The target is osmotically inducible protein OsmC from a Bacteroidales bacterium, possibly a single domain of it. Its site combines a helical face, strands and loops, and the binder is a nanobody (VHH).

Target sequence: MEMKISYEGKKKVNAEFNGQIIPTDQPLQAGGDGTAPAPFTLFLASIGTCAGVSVKSFCDQHSISSENITISQEMNYNYKTRLIDRIELKVHLPLDFPEKYKSAIINAVNLCAVNEHLKNPPLIETVTAMDA

Starting nanobody: QVKLQQSGGGLVQPGGSLRLSCAASESISGINFMGWYRQAPGNQRELVATISSGGSTKYADSVKGRFTISRDNAKNTVYLQMNNLEPGDTAVYYCNLFLELIRRFYVEYWGQGTQVTVSS

In silico complex, binder last:
Amino acid sequence: MEMKISYEGKKKVNAEFNGQIIPTDQPLQAGGDGTAPAPFTLFLASIGTCAGVSVKSFCDQHSISSENITISQEMNYNYKTRLIDRIELKVHLPLDFPEKYKSAIINAVNLCAVNEHLKNPPLIETVTAMDA
Amino acid sequence: QVKLQQSGGGLVQPGGSLRLSCAASESISGINFMGWYRQAPGNQRELVATISSGGSTKYADSVKGRFTISRDNAKNTVYLQMNNLEPGDTAVYYCNLFLELIRRFYVEYWGQGTQVTVSS
């Protein structure tokens, strides 16, 4: 399966997969038009949204409403390494959420696909090809 | 977390001068821009002036020749000298830090805002 990456002018870089376009851009101060998130923002968002899908699926499977559930994602930046070194996902539950499911919902989040690929990262290999 | 602490501002007559200051709570390294935006009631926040970590400046057309931005890297502080103030300069002025945290990933920090009022 293949995802196509292409340029749209200035700092815009698009990904296309399954007939859907995922736009990226840069802020005005960085020479972009500010029309879409930066690529690294998509990486960070994939962590939280994957957790959100896992929470939703868990709730659906147990006939629990997810309407009043939210997730916050806190990211700690290490200025010495210049890397994000801690990400906390906090699942905000309503007071009437069944106590017996609290630990199970955490486990469901931890098993999401994005988290699994961070624990077992793929080999990323870059090659060049010259096309006629 | 970086926090931006603003000072200066207040009430001044037309033709007068004010100096705004904004200090960052931590040393800022790498590629960054500091500066001010302003917002008058009922308007969108607009750029006033920016200065890069390398000293390059940019000004809104409405303030060119009247406002001067400068920075003191040792104090992590940026200054806006506002001369020949006009009633149209009345707004809340917000300090901004635009920082490249990770290569081609930028974050913004905002100060609390400082009121500038130009009236007779």

The target's helical face presents Phe40, Thr41 and Leu44, its strands Tyr77, Arg82, Leu83 and Ile84, and its loops Gln26 to Ala30, Ala38 and Tyr79. Numbering runs sequentially along each chain rather than by an antibody scheme.

Every structure here, and every rise or fall in binding, is a computed estimate rather than a measurement. Each trial edits the nanobody and is compared with the parent, the best design so far.

How would you rate I102F + E108G: helps, hurts or neutral?

Prediction: It hurts. In the parent's CDR3, Ile102 rests against target Phe40, Tyr77 and Ile84, while Glu108 hydrogen-bonds to target Gln29. The variant cannot be placed reliably. Phenylalanine may crowd the hydrophobic cluster, and glycine gives up the bonding side chain, but the two effects cannot be separated.

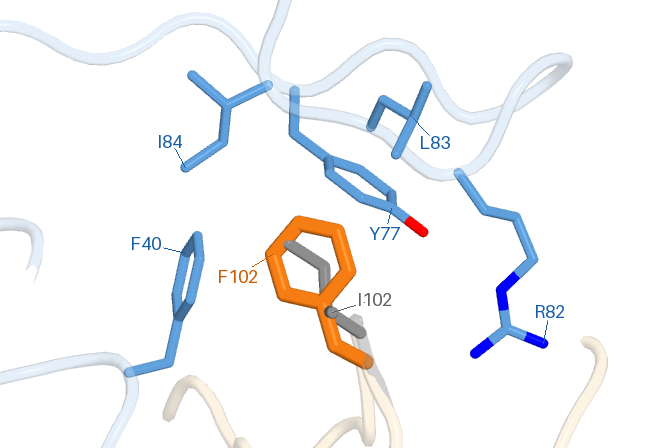
I102F beside target Phe40, Tyr77 and Ile84, with the old side chain gray, the new one orange and target residues blue. Each close-up shows one of several predicted models, with close polar atoms joined by dashes; a bond that most other predictions lack is treated as absent in the text.

In what direction, if any, would F98S + E100Q + L101Y + Y106F move binding?

Prediction: Downward. In CDR3, Phe98 and Tyr106 both lie against target Pro27, while the backbones of Glu100 and Leu101 bond to target Arg82 and Tyr77 respectively. No dependable complex emerges. Serine removes much of the nonpolar surface facing the proline, one plausible cause among several.

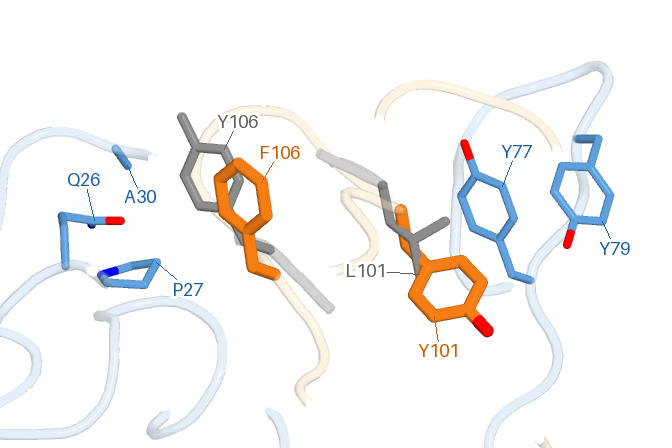
L101Y and Y106F with target Pro27, Ala30 and Tyr77.

Would you label R104S + F105L a gain, a loss or neutral?

Prediction: A loss. Arg104 in CDR3 bonds through its backbone to target Gln26, and Phe105 covers target Phe40, Thr41 and Leu44. The new arrangement is uncertain. Serine could keep a backbone bond, so suspicion leans toward leucine, which offers the helical face less surface than a ring does.

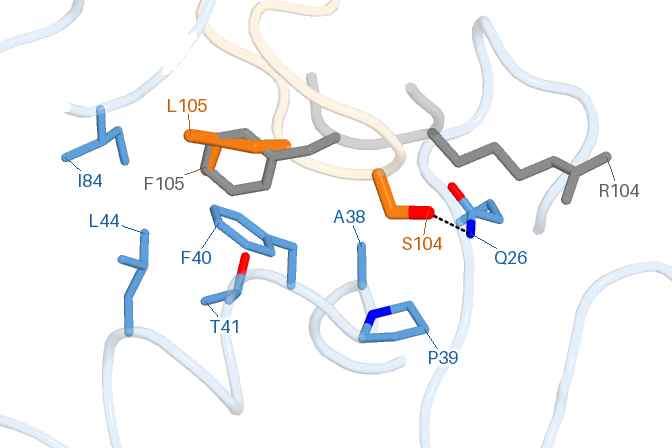
F105L and R104S with target Gln26, Phe40, Thr41 and Leu44.

Could R104N + F105W cost the binder some of its grip?

Prediction: No, the grip tightens. Asn104 keeps the backbone bond to target Gln26. Trp105 still lies against target Phe40 and Leu44, and now hydrogen-bonds to Thr41. An indole offers both a broad ring and an NH donor, which plausibly suits a greasy patch containing a hydroxyl, though neither edit is tested alone. Both pass into the new parent.

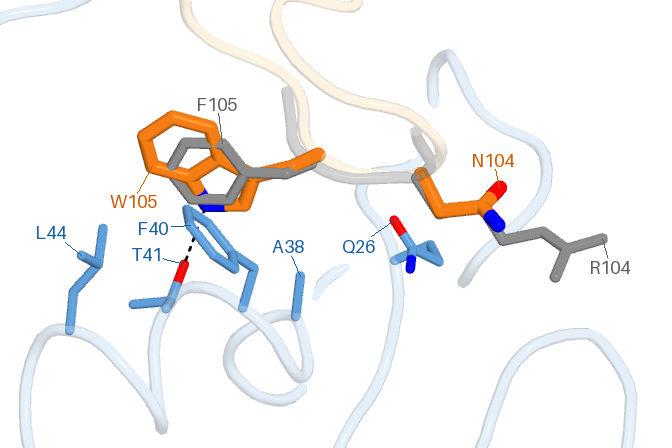
F105W and R104N with target Gln26, Phe40, Thr41 and Leu44.

How does F33E + F98L compare with the parent in affinity?

Prediction: It falls short. Position 33 in CDR1 still touches target Gln29, and position 98 still meets target Pro27 and Gln29, so the contact partners do not explain the drop. Losing both rings, or putting a charge against the loop, might be responsible.

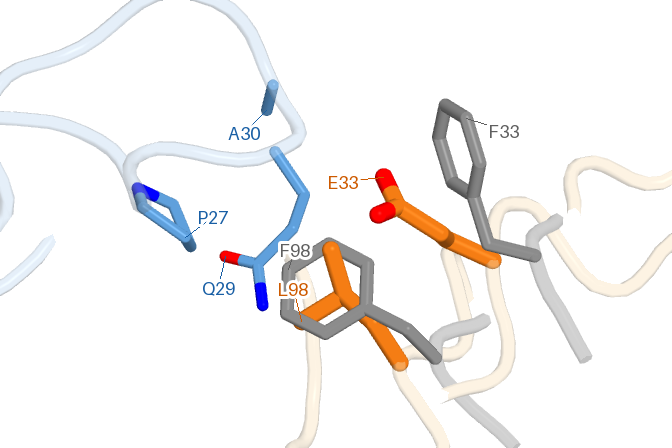
F98L and F33E with target Pro27, Gln29 and Ala30.

In which direction does S29Y + N104L + W105F + E108Q push binding?

Prediction: Downward. Phe105 retains the helical contacts but lacks the hydrogen bond to target Thr41, a likely cost. Leu104 preserves the backbone bond to target Gln26. In CDR1, Tyr29 loses serine's faint touch on target Arg82, while position 108, already only grazing target Gln29 in this parent, stays marginal.

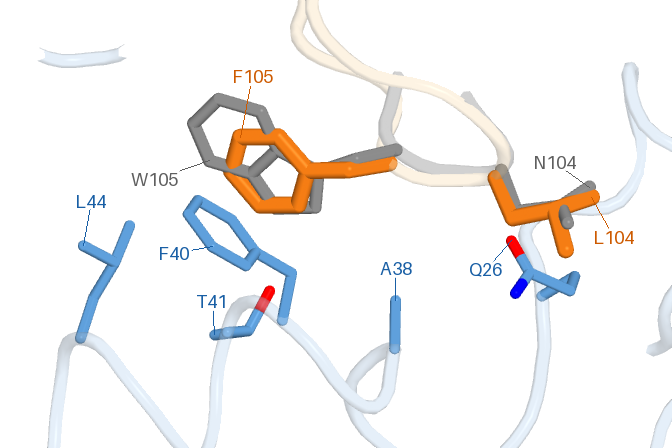
W105F and N104L with target Gln26, Phe40, Thr41 and Leu44.

Does S29F + I31K + N104G + W105F help, hurt or do neither?

Prediction: It hurts. The CDR1 edits change little: position 29 only brushes target Arg82, and position 31 has no lasting contact. Even Gly104 keeps the backbone bond to target Gln26. Once again Phe105 gives up the bond to target Thr41, which strengthens the case for tryptophan without isolating it.

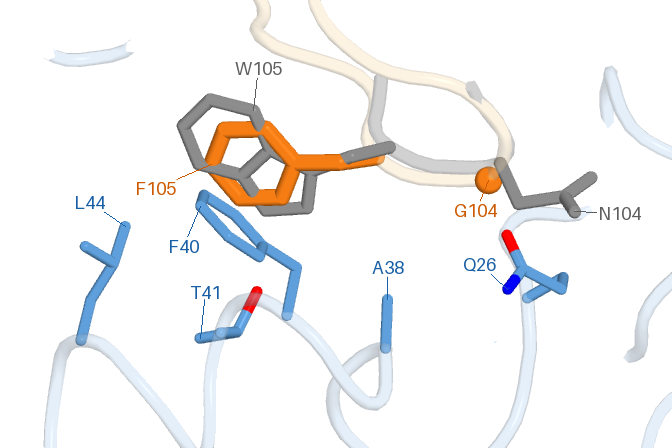
W105F and N104G beside target Gln26, Phe40, Thr41 and Leu44.

Which way, if any, would E26T + F98L + E100I + N104T move binding?

Prediction: Sharply downward. The parent's Glu26, in CDR1, only skims target Tyr79, but Phe98 covers target Pro27, and Glu100 and Asn104 make backbone bonds to target Arg82 and Gln26. The variant finds no trustworthy placement. Isoleucine and threonine branch close to the backbone and might distort CDR3 where it makes those bonds.

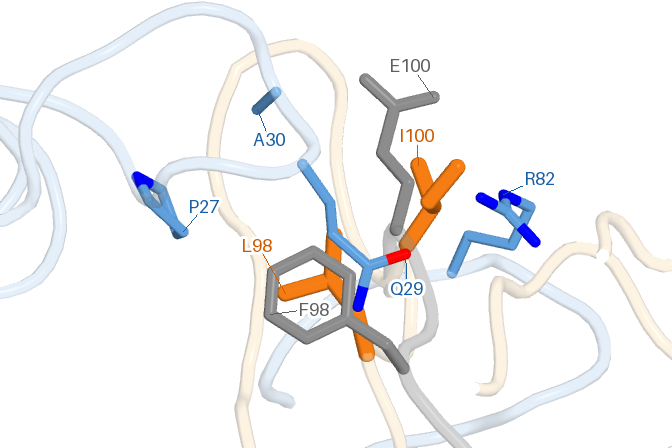
F98L and E100I with target Pro27, Gln29 and Arg82.

Is E100D + W105R a gain, a loss or neutral?

Prediction: A large loss. Arginine replaces the indole that sits on target Phe40 and Leu44, and aspartate shortens the residue whose backbone holds target Arg82. The modelled complex becomes unreliable. A flexible, charged side chain is probably a poor match for the nonpolar helical face.

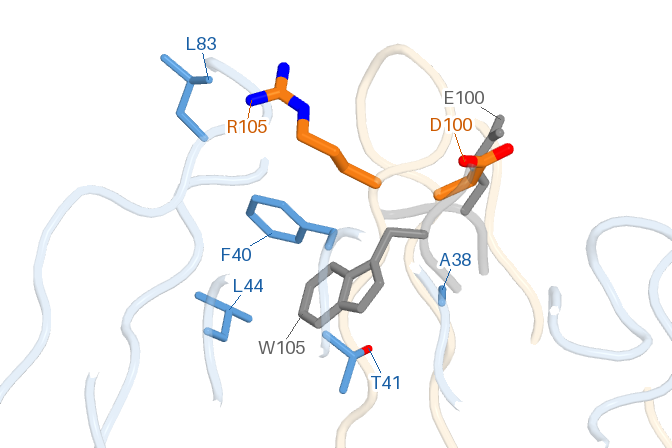
W105R and E100D with target Phe40, Thr41, Leu44 and Leu83.

Could F98N + I102D loosen the binder's hold?

Prediction: Yes, severely. In the parent, Phe98 leans on target Pro27 and Gln29, and Ile102 nestles against target Phe40 and Tyr77. Both become polar, and no convincing fit remains. Burying a carboxylate between aromatic rings would strip away its water with little compensation.

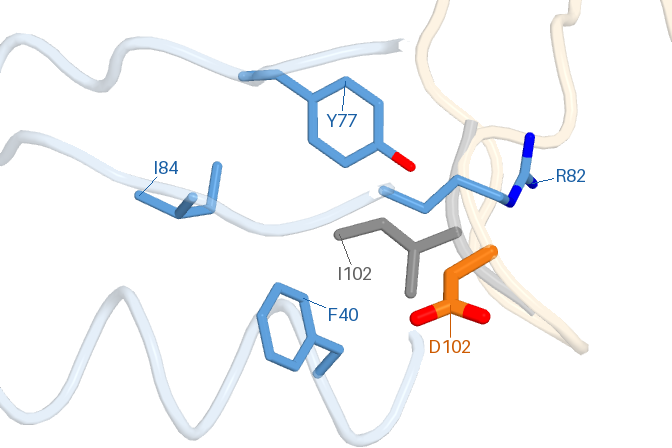
I102D with target Phe40, Tyr77, Arg82 and Ile84.

How does the affinity of S29T + F33H + Y106R + Y109F compare with the parent's?

Prediction: It falls far short. Ser29 and CDR3's Tyr109 are peripheral, just reaching target Arg82 and Tyr79. More substantial contacts come from Phe33 on target Gln29 and Tyr106 on target Pro27 and Ala30. The variant's position is unresolved, perhaps because histidine and arginine make poorer covers for this loop.

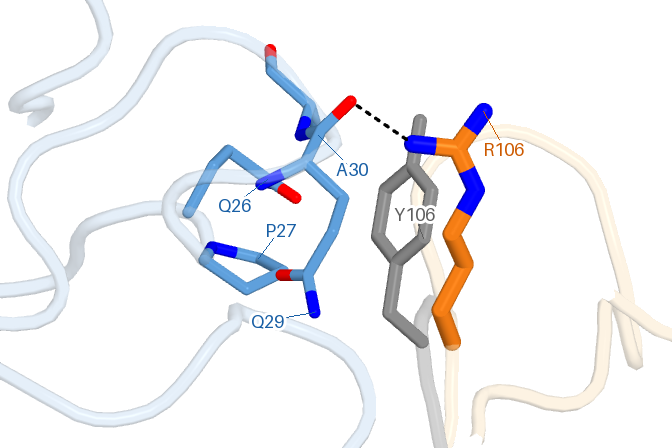
Y106R with target Gln26, Pro27, Gln29 and Ala30.

Where does L101F + Y106D push binding?

Prediction: Steeply downward. The parent's Leu101 lies against target Tyr77 and makes backbone bonds to both that residue and target Arg82. Phenylalanine may be too bulky there, while aspartate swaps the ring over target Pro27 and Ala30 for a small charged group. With no credible structure, either could be responsible.

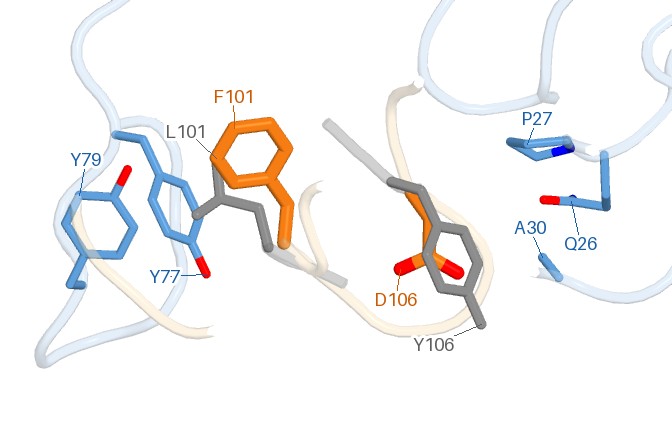
L101F and Y106D with target Pro27, Ala30 and Tyr77.

How would you rate F98L + E108D: helps, hurts or neutral?

Prediction: It helps. Leu98 keeps the contacts with target Pro27 and Gln29, and Asp108 drops glutamate's weak touch on Gln29. Elsewhere, framework Tyr37 gains a hydrogen bond to target Gln29, and Phe33 reaches target Ala30. The smaller side chains may let the target loop settle closer. F98L also appeared in two losing trials, so its companions evidently matter. Both edits are carried forward.

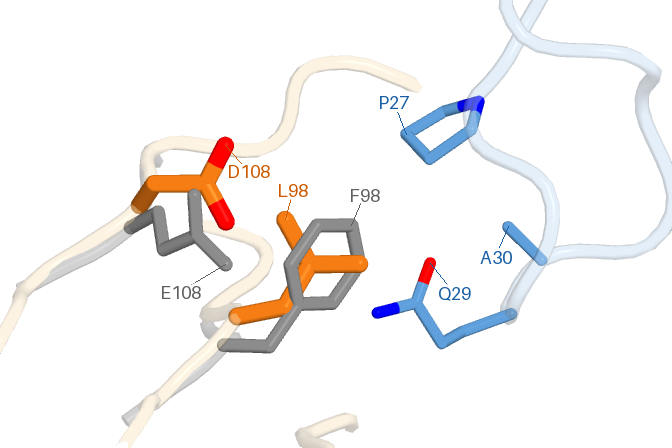
F98L and E108D with target Pro27, Gln29 and Ala30.

In what direction, if any, would S53D + G54D + K58L + N104D move binding?

Prediction: Upward. In CDR2, Leu58 meets target Leu28, where lysine had no stable contact, and the unedited Thr50 comes to rest on target Gln29. Asp104 keeps the backbone bond to target Gln26. Positions 53 and 54 make no steady contact before or after. Pairing two leucines is an attractive explanation, but no edit is isolated, and all four enter the parent.

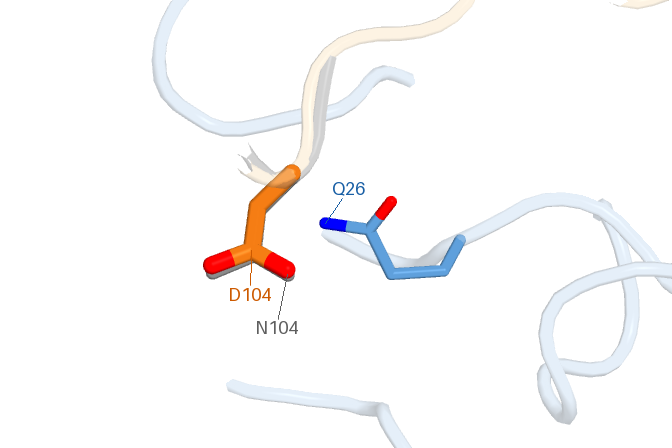
N104D with target Gln26.

Would you call L98R + W105S a gain, a loss or neutral?

Prediction: A heavy loss. Serine is too small to cover target Phe40 and Leu44 as Trp105 does, and arginine brings a charge to where Leu98 meets target Pro27. The binder no longer has a well-defined placement, which fits the removal of two hydrophobic supports at once.

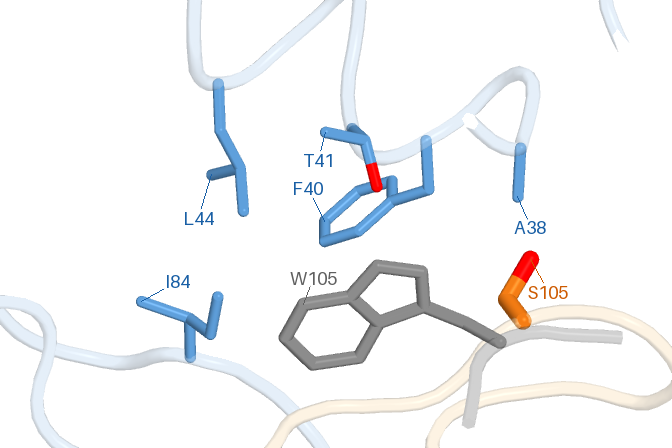
W105S with target Phe40, Thr41, Leu44 and Ile84.

Could F33L + I102R cost the binder some of its grip?

Prediction: Yes, a great deal. Leucine replaces the ring against target Gln29, and arginine replaces the isoleucine against target Phe40 and Tyr77. The resulting geometry cannot be trusted. Arginine would bring positive charge into a nonpolar spot near target Arg82, a plausible reason for the drop.

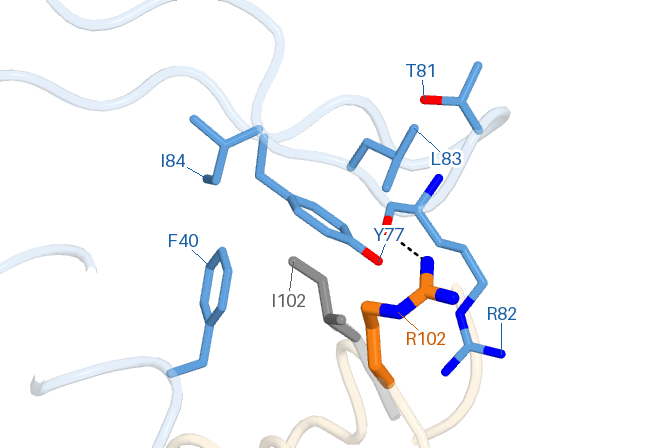
I102R with target Phe40, Tyr77, Arg82 and Ile84.

How does T50L + L101I measure up to the parent in affinity?

Prediction: It falls well short. Leu50 still touches target Gln29, and Ile101 retains both the packing and the backbone bond with target Tyr77. However, the backbone bonds from binder positions 100 and 101 to target Arg82 disappear. Moving the side-chain branch nearer the backbone may shift this stretch of CDR3, although T50L could also contribute.

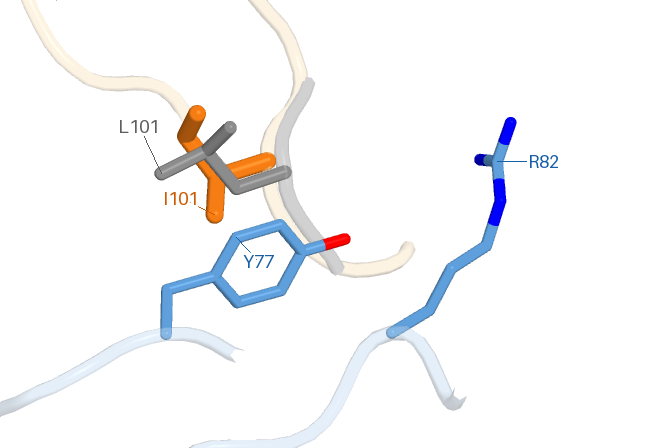
L101I with target Tyr77 and Arg82.

In which direction does I102Y + Y106L push binding?

Prediction: Strongly downward. Leu106 keeps the contacts with target Pro27 and Ala30, but Tyr102 leaves target Phe40 and Tyr77 and only grazes Arg82. Glu100 also loses its backbone bond to target Arg82. Trp105 picks up target Ile84 and Tyr109 bonds to target Tyr79, apparently without making up the difference. The ring at 102 probably fails to fit where isoleucine did.

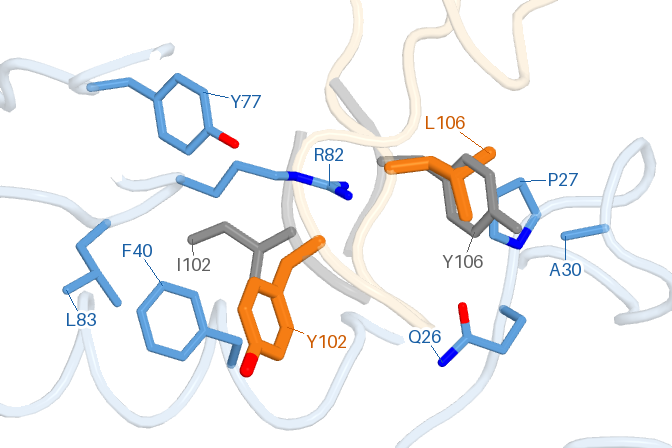
Y106L and I102Y with target Pro27, Ala30, Phe40, Tyr77 and Arg82.

The best design overall carries S53D + G54D + K58L + F98L + R104D + F105W + E108D. It is predicted to bind far better than the start, and its interface is modelled with confidence.

Final nanobody: QVKLQQSGGGLVQPGGSLRLSCAASESISGINFMGWYRQAPGNQRELVATISDDGSTLYADSVKGRFTISRDNAKNTVYLQMNNLEPGDTAVYYCNLLLELIRDWYVDYWGQGTQVTVSS

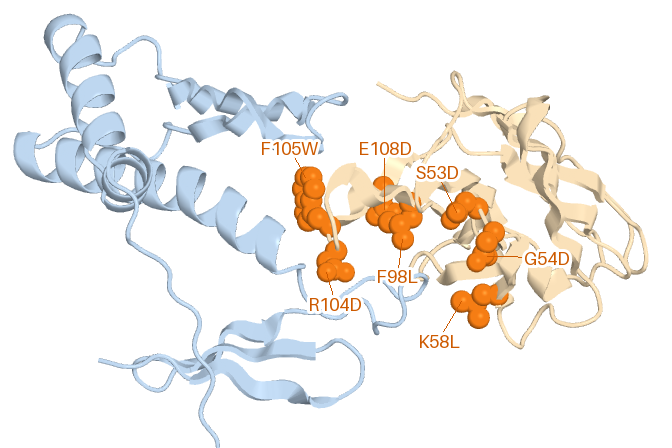
The final complex, with the target pale blue, the binder pale orange and side chains that differ from the start as orange spheres.

What, then, does this target want? Since edits always come in groups, single-position preferences remain inferences. The predictions favor a CDR3 with tryptophan at 105, covering target Phe40 and Leu44 while bonding to Thr41, and a compact isoleucine at 102 against target Phe40 and Tyr77. They favor Glu100 and Leu101, whose backbones hold target Arg82, with Leu101 also holding Tyr77. Position 104 bonds to target Gln26 through its backbone with many side chains, and the improved designs use asparagine or aspartate.

Along the target's Pro27 to Ala30 loop, the predictions favor nonpolar or aromatic cover from binder Phe33, Leu58, Leu98 and Tyr106, with Leu98 accompanied by Asp108. Binder Thr50 and a hydrogen bond from Tyr37 complete the hold on target Gln29.

They disfavor charged or small polar side chains at binder positions 33, 98, 102, 105 and 106, aromatic rings at 101 or 102, and changes that sacrifice the backbone bonds to target Arg82.